Client: Which surface of the target does my nanobody cover?

Consultant: It spans two helical stretches of the eukaryotic DNA-binding protein HU and a loop beside a strand. Every structure and outcome here is computed rather than measured.

Client: The target sequence is MDLQTISKKQLVAEVAQTVEMTQKDAGAVIDEFIRLIGKYLSENKEVSIPKFGLFHNSLRGARTMKNLKTGQMYTASPVYVPILRFYDGIKEEINQSLKPEQPQ
My starting binder, numbered sequentially, is QVQLVESGGGLVQAGGSLRLSCAASGSIIRTNATGWYRQAPGKQRELVATIIFLDNTIYADSVKGRFTISRDNAKNTVYLQMNSLKPEDTAVYYCRHLQTPGSDILSYWGQGTQVTVSS

This is the structural model for those sequences.
């Protein structure tokens, strides 16, 4: 099964058609949305979009790792990992559209 | 393909109400936008309302608070409830459904239904 990847350019074009604006303007709005998500995550804030999901950080703690070149063990630093947690509304819509086959 | 049939237009006095229906036949993709446009004589066609994924709605400023778009997925039908109608709402109202096969963006249009609001 070949999965199709939809580019940002294709998304911008569809937004422009949906809301009746130029692709240039739709692109600017999408870019600003992306910037704002990044801004608030960098401030360790959450962004919640009703029915869609929650953008938030998860703190991944320090981990023991092995340097593959030297064989030495080291501790990988803690990092924040950006996460999108989808709410039930989008999950329901996806499964209404795809309708996975039921086990027999 | 998708065929769209509008109904519910007519003549109504100012302040009155009408409900437009857009019945779809064929494959409707639930996640794609379906909405209403209108065109008054001598004017460009304009977006009135659209309903998109998760039943989110978009309205033109001129109709906010007066018009409500909704849909019934079981009936493949999208509705436009028009309240507090004004003479400037007089137009042919068209239903439009977007589909995006591959990388193309295709609009499907109905034939339109006339709405006339008298003073």
């Amino acid at each position: 099964m070949d999965l199709q990847t939809i580019s940002k350019k294709q998304l911008v074009a569809e937004v422009a058609q949906t809301v009746e604006m130029t692709q240039k303007d739709a692109g600017a709005v999408i870019d600003e949305f992306i910037r704002l998500i990044g801004k608030y995550l960098s401030e360790n804030k959450e962004v919640s979009i009703p029915k869609f999901g929650l953008f938030h950080n998860s703190l991944r703690g320090a981990r023991t790792m092995k340097n593959l070149k030297t064989g030495q063990m080291y501790t990988a630093s803690p990092v924040y990992v950006p996460i999108l947690r989808f709410y039930d509304g989008i999950k329901e819509e996806i499964n209404q559209s795809l309708k996975p086959e039921q086990p027999q | 393909q998708v065929q769209l049939v509008e109904s519910g237009g007519g003549l109504v006095q100012a302040g009155g109400s009408l409900r437009l229906s857009c019945a779809a036949s064929g494959s409707i993709i639930r996640t794609n936008a379906t909405g209403w446009y209108r065109q008054a004589p001598g004017k460009q066609r304009e977006l009135v309302a659209t309903i998109i994924f998760l039943d989110n709605t978009i309205y033109a400023d001129s109709v906010k608070g007066r018009f409500t778009i909704s849909r019934d997925n079981a009936k493949n039908t999208v509705y436009l409830q028009m309240n507090s109608l004004k003479p400037e709402d007089t137009a042919v109202y068209y239903c439009r459904h977007l589909q995006t096969p591959g990388s193309d963006i295709l609009s499907y249009w109905g034939q339109g239904t006339q709405v006339t609001v008298s003073s």

In the first step, binder threonine 100 goes to arginine and isoleucine 105 to glutamine. Both CDR3 residues touch the target's Glu14, and Ile105 also meets Ala13 and Gln17. Which way does affinity shift?

Consultant: Sharply downward, by prediction. No reliable pose emerges to explain why, so the starting binder stays.

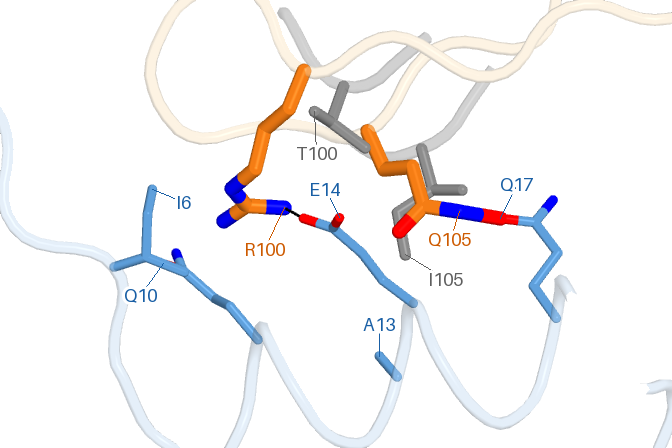
Threonine 100 to arginine and isoleucine 105 to glutamine near target Glu14 and Gln17, with old side chains gray, new ones orange and target residues blue. Dashes in these pictures mark polar contacts in a single prediction; the text goes by what most predictions agree on, which may be fewer bonds.

Client: Where does asparagine 56 to phenylalanine push binding? This CDR2 residue grazes the target's Lys51.

Consultant: Upward, in the model, so Phe56 is kept. Its ring rests against Lys51, probably covering the lysine's hydrocarbon stem.

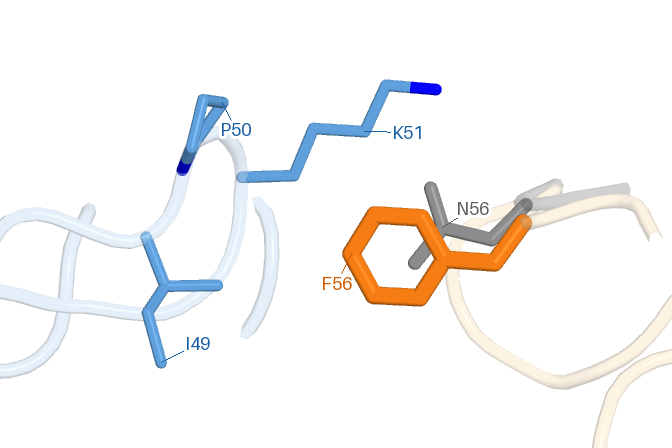
Asparagine 56 to phenylalanine beside target Pro50 and Lys51.

Client: Take alanine 33 to threonine, isoleucine 52 to histidine and isoleucine 105 to leucine. The first two skim target Thr18; Ile105 lies against the same helix. True or false: this binds less tightly than the best design so far.

Consultant: True, predicted binding is far weaker. Without a dependable pose, no single substitution can be blamed.

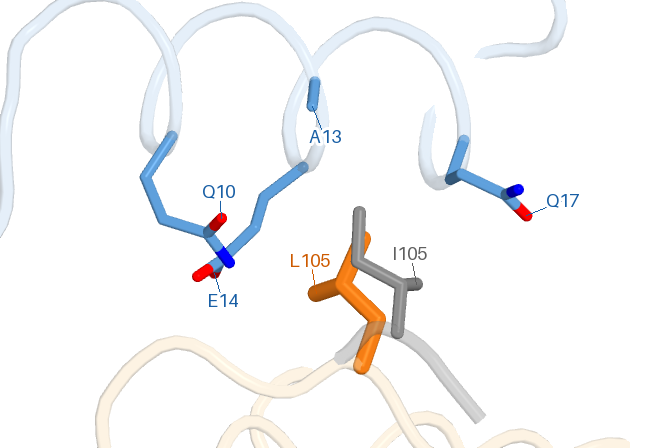
Isoleucine 105 to leucine, overlaid on the earlier pose near target Ala13, Glu14 and Gln17.

Client: Are leucine 54 to isoleucine and threonine 100 to isoleucine a gain or a loss? Thr100 touches target Glu14. Leu54, in CDR2, nestles among target Lys51, Phe52, Ile90 and Glu93, its backbone hydrogen-bonding to Lys51.

Consultant: A large predicted loss, with no settled pose. Branching nearer the backbone may fit Leu54's niche poorly, though either substitution could be responsible.

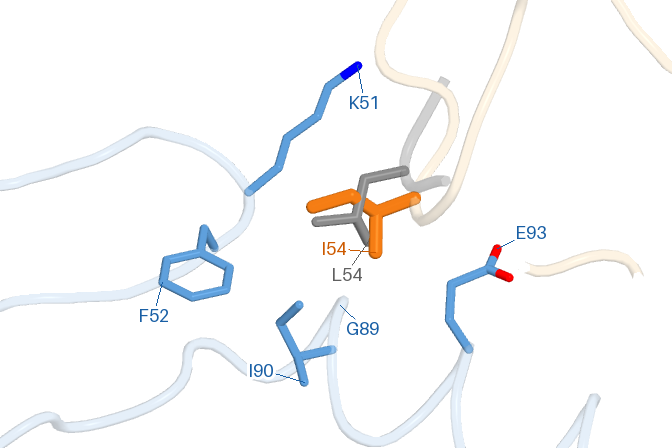
Leucine 54 to isoleucine near target Phe52 and Ile90.

Client: Does threonine 100 to arginine alone, against target Glu14, weaken or strengthen the grip?

Consultant: Neither, in the model, so it is not kept. Arg100 forms a salt bridge with Glu14, leans on target Gln10 and hydrogen-bonds to its backbone. Shedding water from those charges may cancel the benefit.

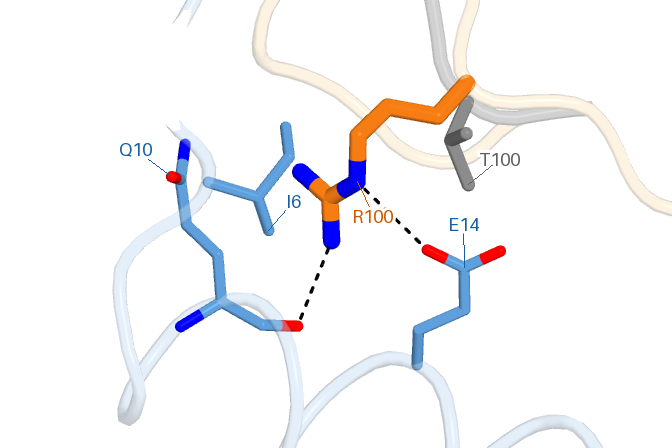
Threonine 100 to arginine near target Gln10 and Glu14.

Client: Is arginine 30 to lysine with phenylalanine 56 to aspartate worth synthesizing? Arg30, in CDR1, pairs with target Glu93 and touches Gln96; Phe56 covers Lys51.

Consultant: No, it is predicted to bind worse. Both new residues form salt bridges, and Lys30 hydrogen-bonds to Gln96. However, binder Leu54 loses its Lys51 hydrogen bond and Phe52 contact, which may outweigh them.

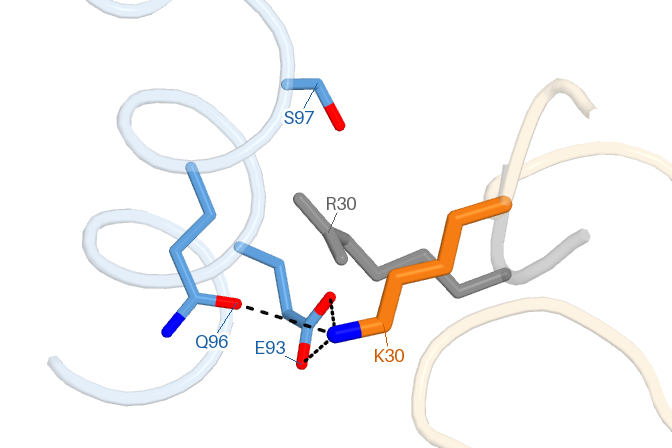
Arginine 30 to lysine near target Glu93 and Gln96.

Client: Predict the shift for threonine 31 to isoleucine, threonine 100 to arginine and serine 107 to alanine. Thr100 touches target Glu14, while Thr31 and Ser107 brush Ser97 and Gln17, respectively.

Consultant: Predicted affinity rises, and all three carry forward. Arg100 engages Gln10 and Glu14, and binder Ser103 gains a backbone hydrogen bond to Gln10, though Ile105 loses Ala13 and Gln17. Ile31 and Ala107 remain peripheral, so the contacts hardly explain why this beats arginine alone.

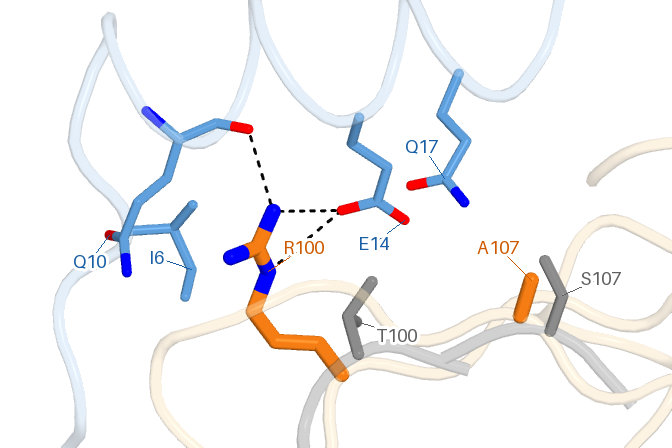
Threonine 100 to arginine and serine 107 to alanine near target Gln10, Glu14 and Gln17.

Client: Where do arginine 30 to asparagine and arginine 100 to lysine push binding? The arginines hold target Glu93 and Gln96, and Gln10 and Glu14, respectively.

Consultant: Steeply downward, as computed. Asn30 makes no lasting contact, Lys100 keeps only the Glu14 salt bridge, and binder Ser103 releases Gln10. Loosening two separate patches probably adds up.

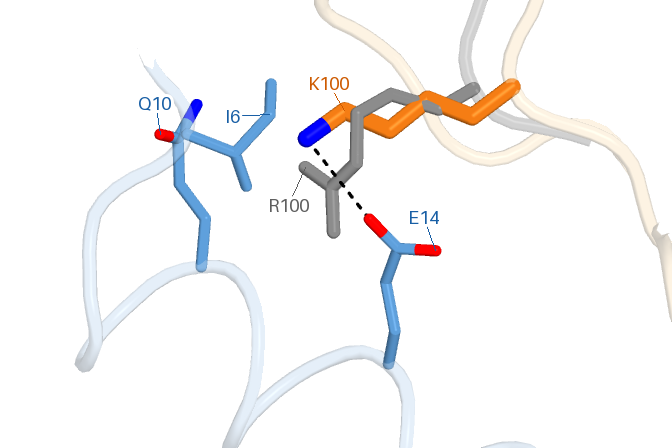
Arginine 100 to lysine near target Gln10 and Glu14.

Client: True or false: phenylalanine 56 to tyrosine, against target Lys51, binds less tightly.

Consultant: False; predicted binding is roughly equal, and Phe56 stays. Tyrosine retains the packing and hydrogen-bonds to the target's Pro50 backbone, while binder Ile58 loses Val19. The ring seems to matter more than the hydroxyl.

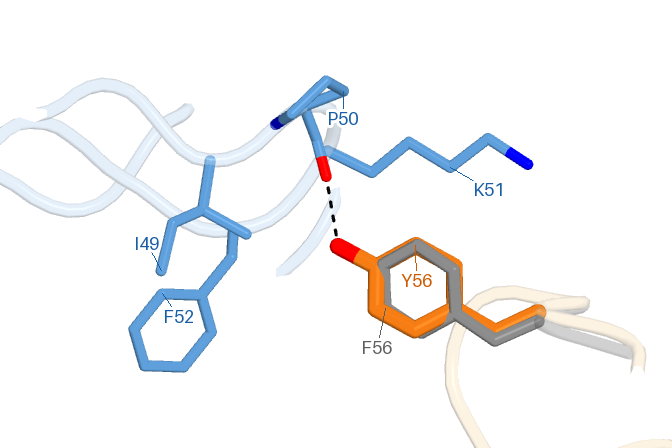
Phenylalanine 56 to tyrosine beside target Pro50 and Lys51.

Client: Gain or loss for leucine 54 to phenylalanine, glycine 102 to aspartate and isoleucine 105 to aspartate? Leu54 fills its niche, Gly102 makes a backbone hydrogen bond to target Gln4, and Ile105 touches Glu14.

Consultant: A heavy predicted loss, without a credible pose. The ring may crowd the niche, or Glu14 may repel the aspartates.

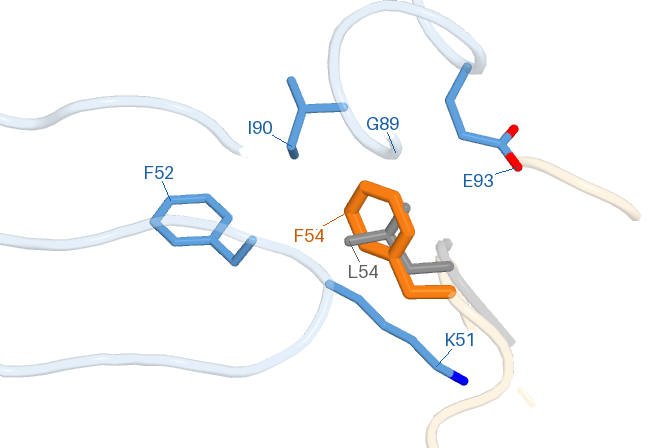
Leucine 54 to phenylalanine near target Phe52 and Ile90.

Client: Do arginine 96 to tyrosine and isoleucine 105 to tyrosine weaken or strengthen the grip? Arg96, in CDR3, bonds to the target's Gln17 backbone and pairs with Glu20; Ile105 touches Glu14.

Consultant: They greatly weaken the modelled grip. Tyr105 lies on Glu14 and Gln17 and bonds to the Glu14 backbone, but Tyr96 finds no stable partner. Binder Leu98 loses Thr18, and hydrogen bonds to Gln10 disappear. Removing Arg96 is a plausible cause.

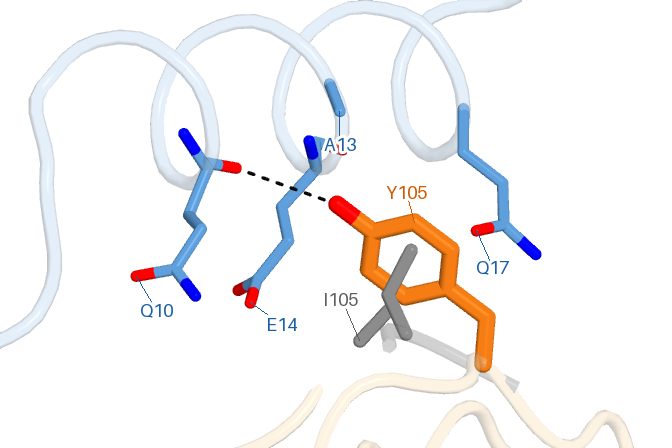
Isoleucine 105 to tyrosine near target Glu14 and Gln17.

Client: Is arginine 30 to lysine alone, facing target Glu93 and Gln96, worth making?

Consultant: No, predicted binding drops. Lysine keeps the salt bridge and adds a hydrogen bond to Gln96, so the contacts don't explain it. Arginine's broader charged group may simply fit better.

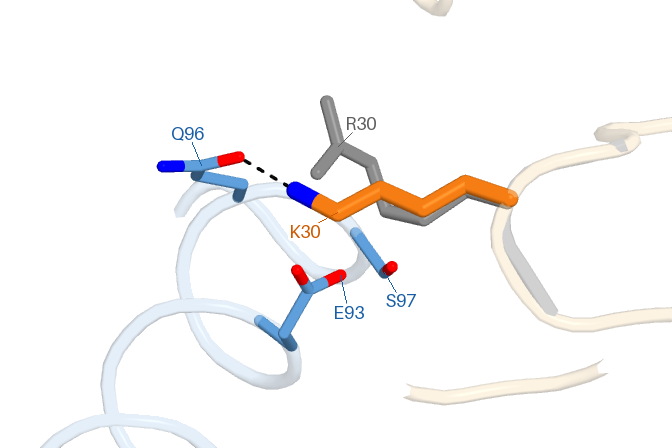
Arginine 30 to lysine beside target Glu93, Gln96 and Ser97.

Client: Which way does affinity move with isoleucine 52 to leucine and isoleucine 105 to glutamine? Ile52 skims target Thr18, and Ile105 touches Glu14.

Consultant: Upward, by prediction, and both are kept. Leu52 still only skims Thr18, while Gln105 packs along Glu14 and Gln17 and hydrogen-bonds to both. That may outweigh a few contacts lost elsewhere, though neither substitution is isolated. Gln105 with Arg100 fares badly in the first step, so context evidently matters.

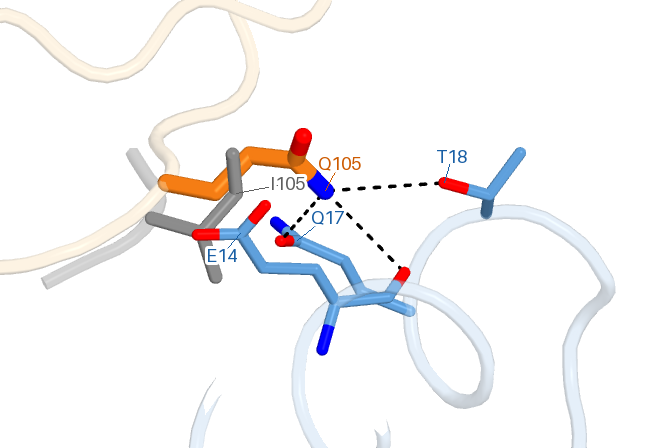
Isoleucine 105 to glutamine near target Glu14 and Gln17.

Client: Where do isoleucine 31 to threonine, leucine 54 to lysine and arginine 96 to serine push binding? Ile31 brushes target Ser97, Leu54 occupies its niche, and Arg96 holds Glu20 and the Gln17 and Thr18 backbones.

Consultant: Far downward in the model, with no trustworthy pose. A charge in the greasy niche and the loss of Arg96's bonds could each hurt.

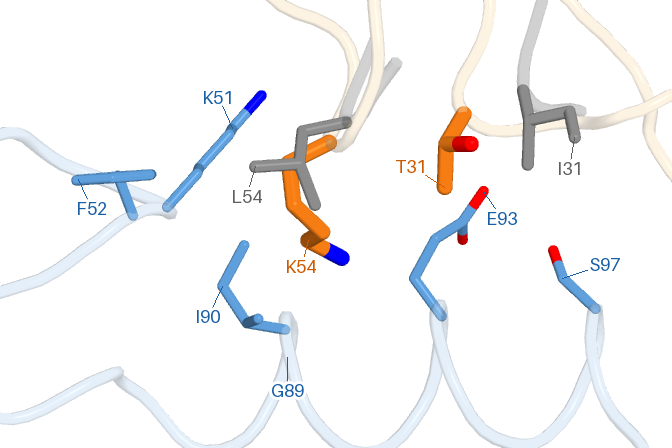
Leucine 54 to lysine and isoleucine 31 to threonine near target Phe52, Ile90 and Ser97.

Client: True or false: arginine 96 to phenylalanine alone, at that same Gln17, Thr18 and Glu20 site, binds less tightly.

Consultant: True, much less tightly, as predicted. Phe96 makes no persistent contact, and binder Tyr37 and Leu98 lose packing nearby. Arginine probably suits the backbone oxygens and acid at this helix end, to which phenylalanine offers neither hydrogen bonds nor charge.

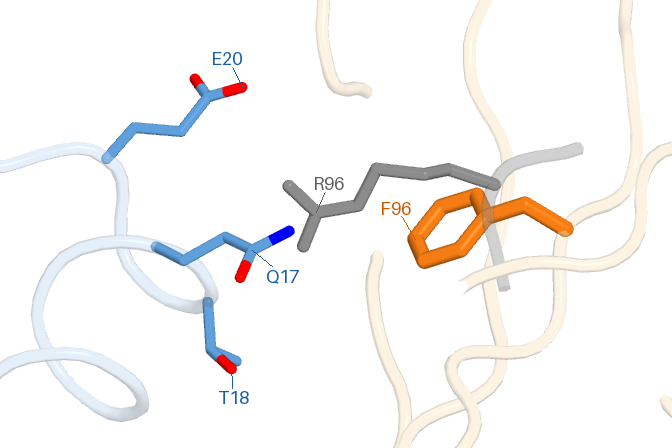
Arginine 96 to phenylalanine near target Gln17, Thr18 and Glu20.

Client: Is leucine 54 to tyrosine, in the niche by target Phe52 and Ile90, a gain or a loss?

Consultant: A large predicted loss. This substitution alone leaves no convincing pose, suggesting that the niche is particular about shape.

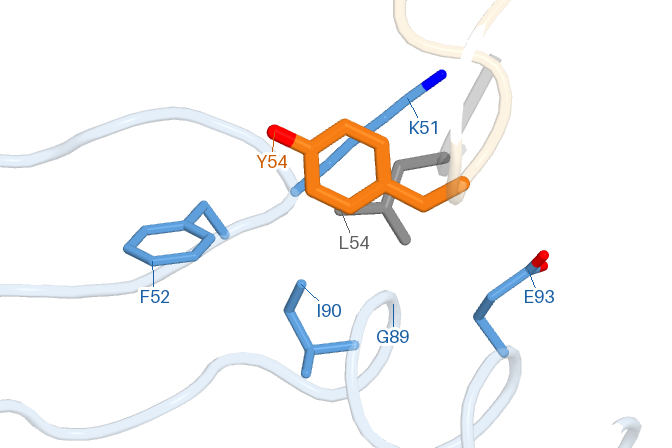
Leucine 54 to tyrosine near target Phe52 and Ile90.

Client: Do leucine 54 to valine, arginine 100 to histidine and alanine 107 to valine weaken or strengthen the grip? The old residues fill the niche, hold target Gln10 and Glu14, and brush Gln17, respectively.

Consultant: They weaken the predicted grip greatly. Val54 loses Phe52 and the Lys51 hydrogen bond, His100 merely touches Glu14, and Val107 stays peripheral. Shorter reach at 54 and 100 may be responsible.

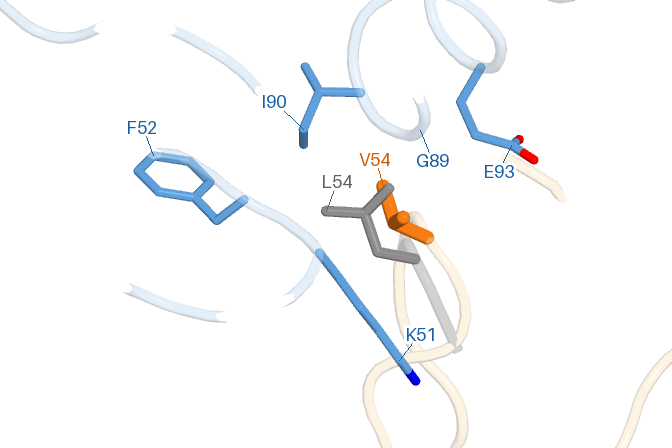
Leucine 54 to valine near target Lys51, Phe52 and Ile90.

Client: Is arginine 100 to asparagine with alanine 107 to leucine worth synthesizing? Arg100 holds target Gln10 and Glu14, and Ala107 brushes Gln17.

Consultant: No, expected binding is weaker. Asn100 scarcely reaches Glu14, Leu107 adds no real contact, and binder Gln105 loses hydrogen bonds to Glu14 and Gln17. The polar network along this helix seems to fray.

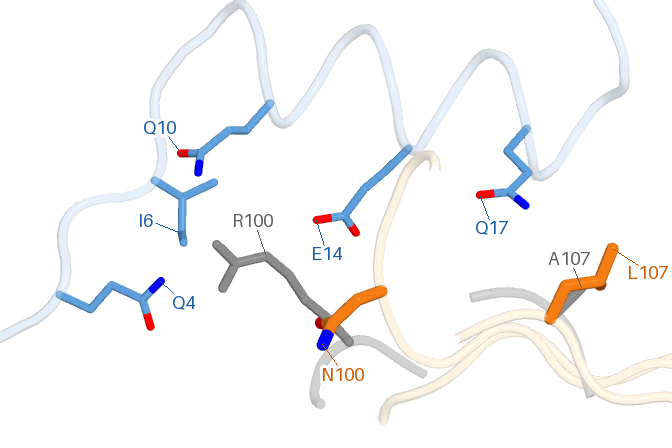
Arginine 100 to asparagine and alanine 107 to leucine near target Gln10, Glu14 and Gln17.

Client: Predict the shift for phenylalanine 56 to aspartate alone, where the ring covers target Lys51.

Consultant: Predicted affinity falls sharply. Asp56 forms a salt bridge with Lys51 and binder Arg30 gains hydrogen bonds, but Leu54 loses Ile90 and Gln105 loses its Glu14 backbone bond. Covering this lysine apparently beats pairing with its charge.

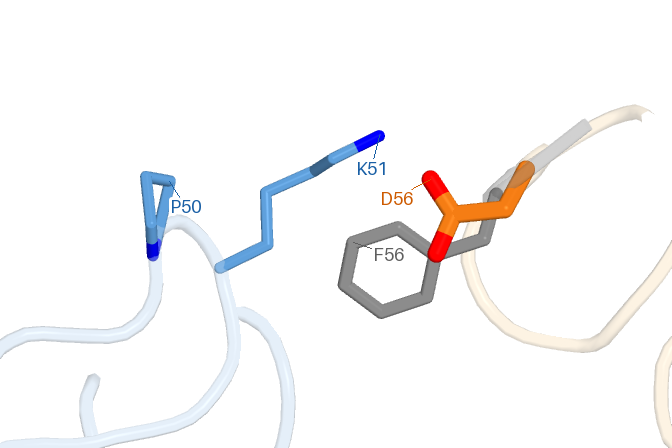
Phenylalanine 56 to aspartate beside target Pro50 and Lys51.

Client: Which design is best overall?

Consultant: The one carrying Ile31, Leu52, Phe56, Arg100, Gln105 and Ala107. It is predicted to bind far better than the start, with moderate confidence in its interface.

Its sequence is QVQLVESGGGLVQAGGSLRLSCAASGSIIRINATGWYRQAPGKQRELVATILFLDFTIYADSVKGRFTISRDNAKNTVYLQMNSLKPEDTAVYYCRHLQRPGSDQLAYWGQGTQVTVSS

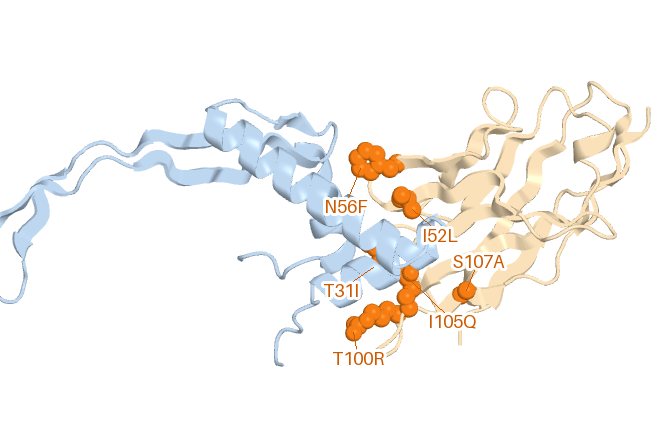
The final complex, with the target pale blue, the binder pale orange and side chains that differ from the start as orange spheres.

Client: What does this target want from a binder?

Consultant: The predictions favor leucine at binder position 54, against target Phe52 and Ile90, and an aromatic ring at 56 over Lys51. They favor arginine at 96 for Glu20 and the neighboring backbone, and at 30 for Glu93. In combination with the other retained substitutions, Arg100 and Gln105 suit the polar face of Gln10, Glu14 and Gln17. Binder Tyr37, Phe53 and Leu98 add packing, though their alternatives are untested.

The predictions argue against reshaping Leu54, replacing Arg96 with a ring, shortening Arg30 or putting an acid at 56. An added salt bridge or hydrogen bond alone is no reason to expect tighter binding.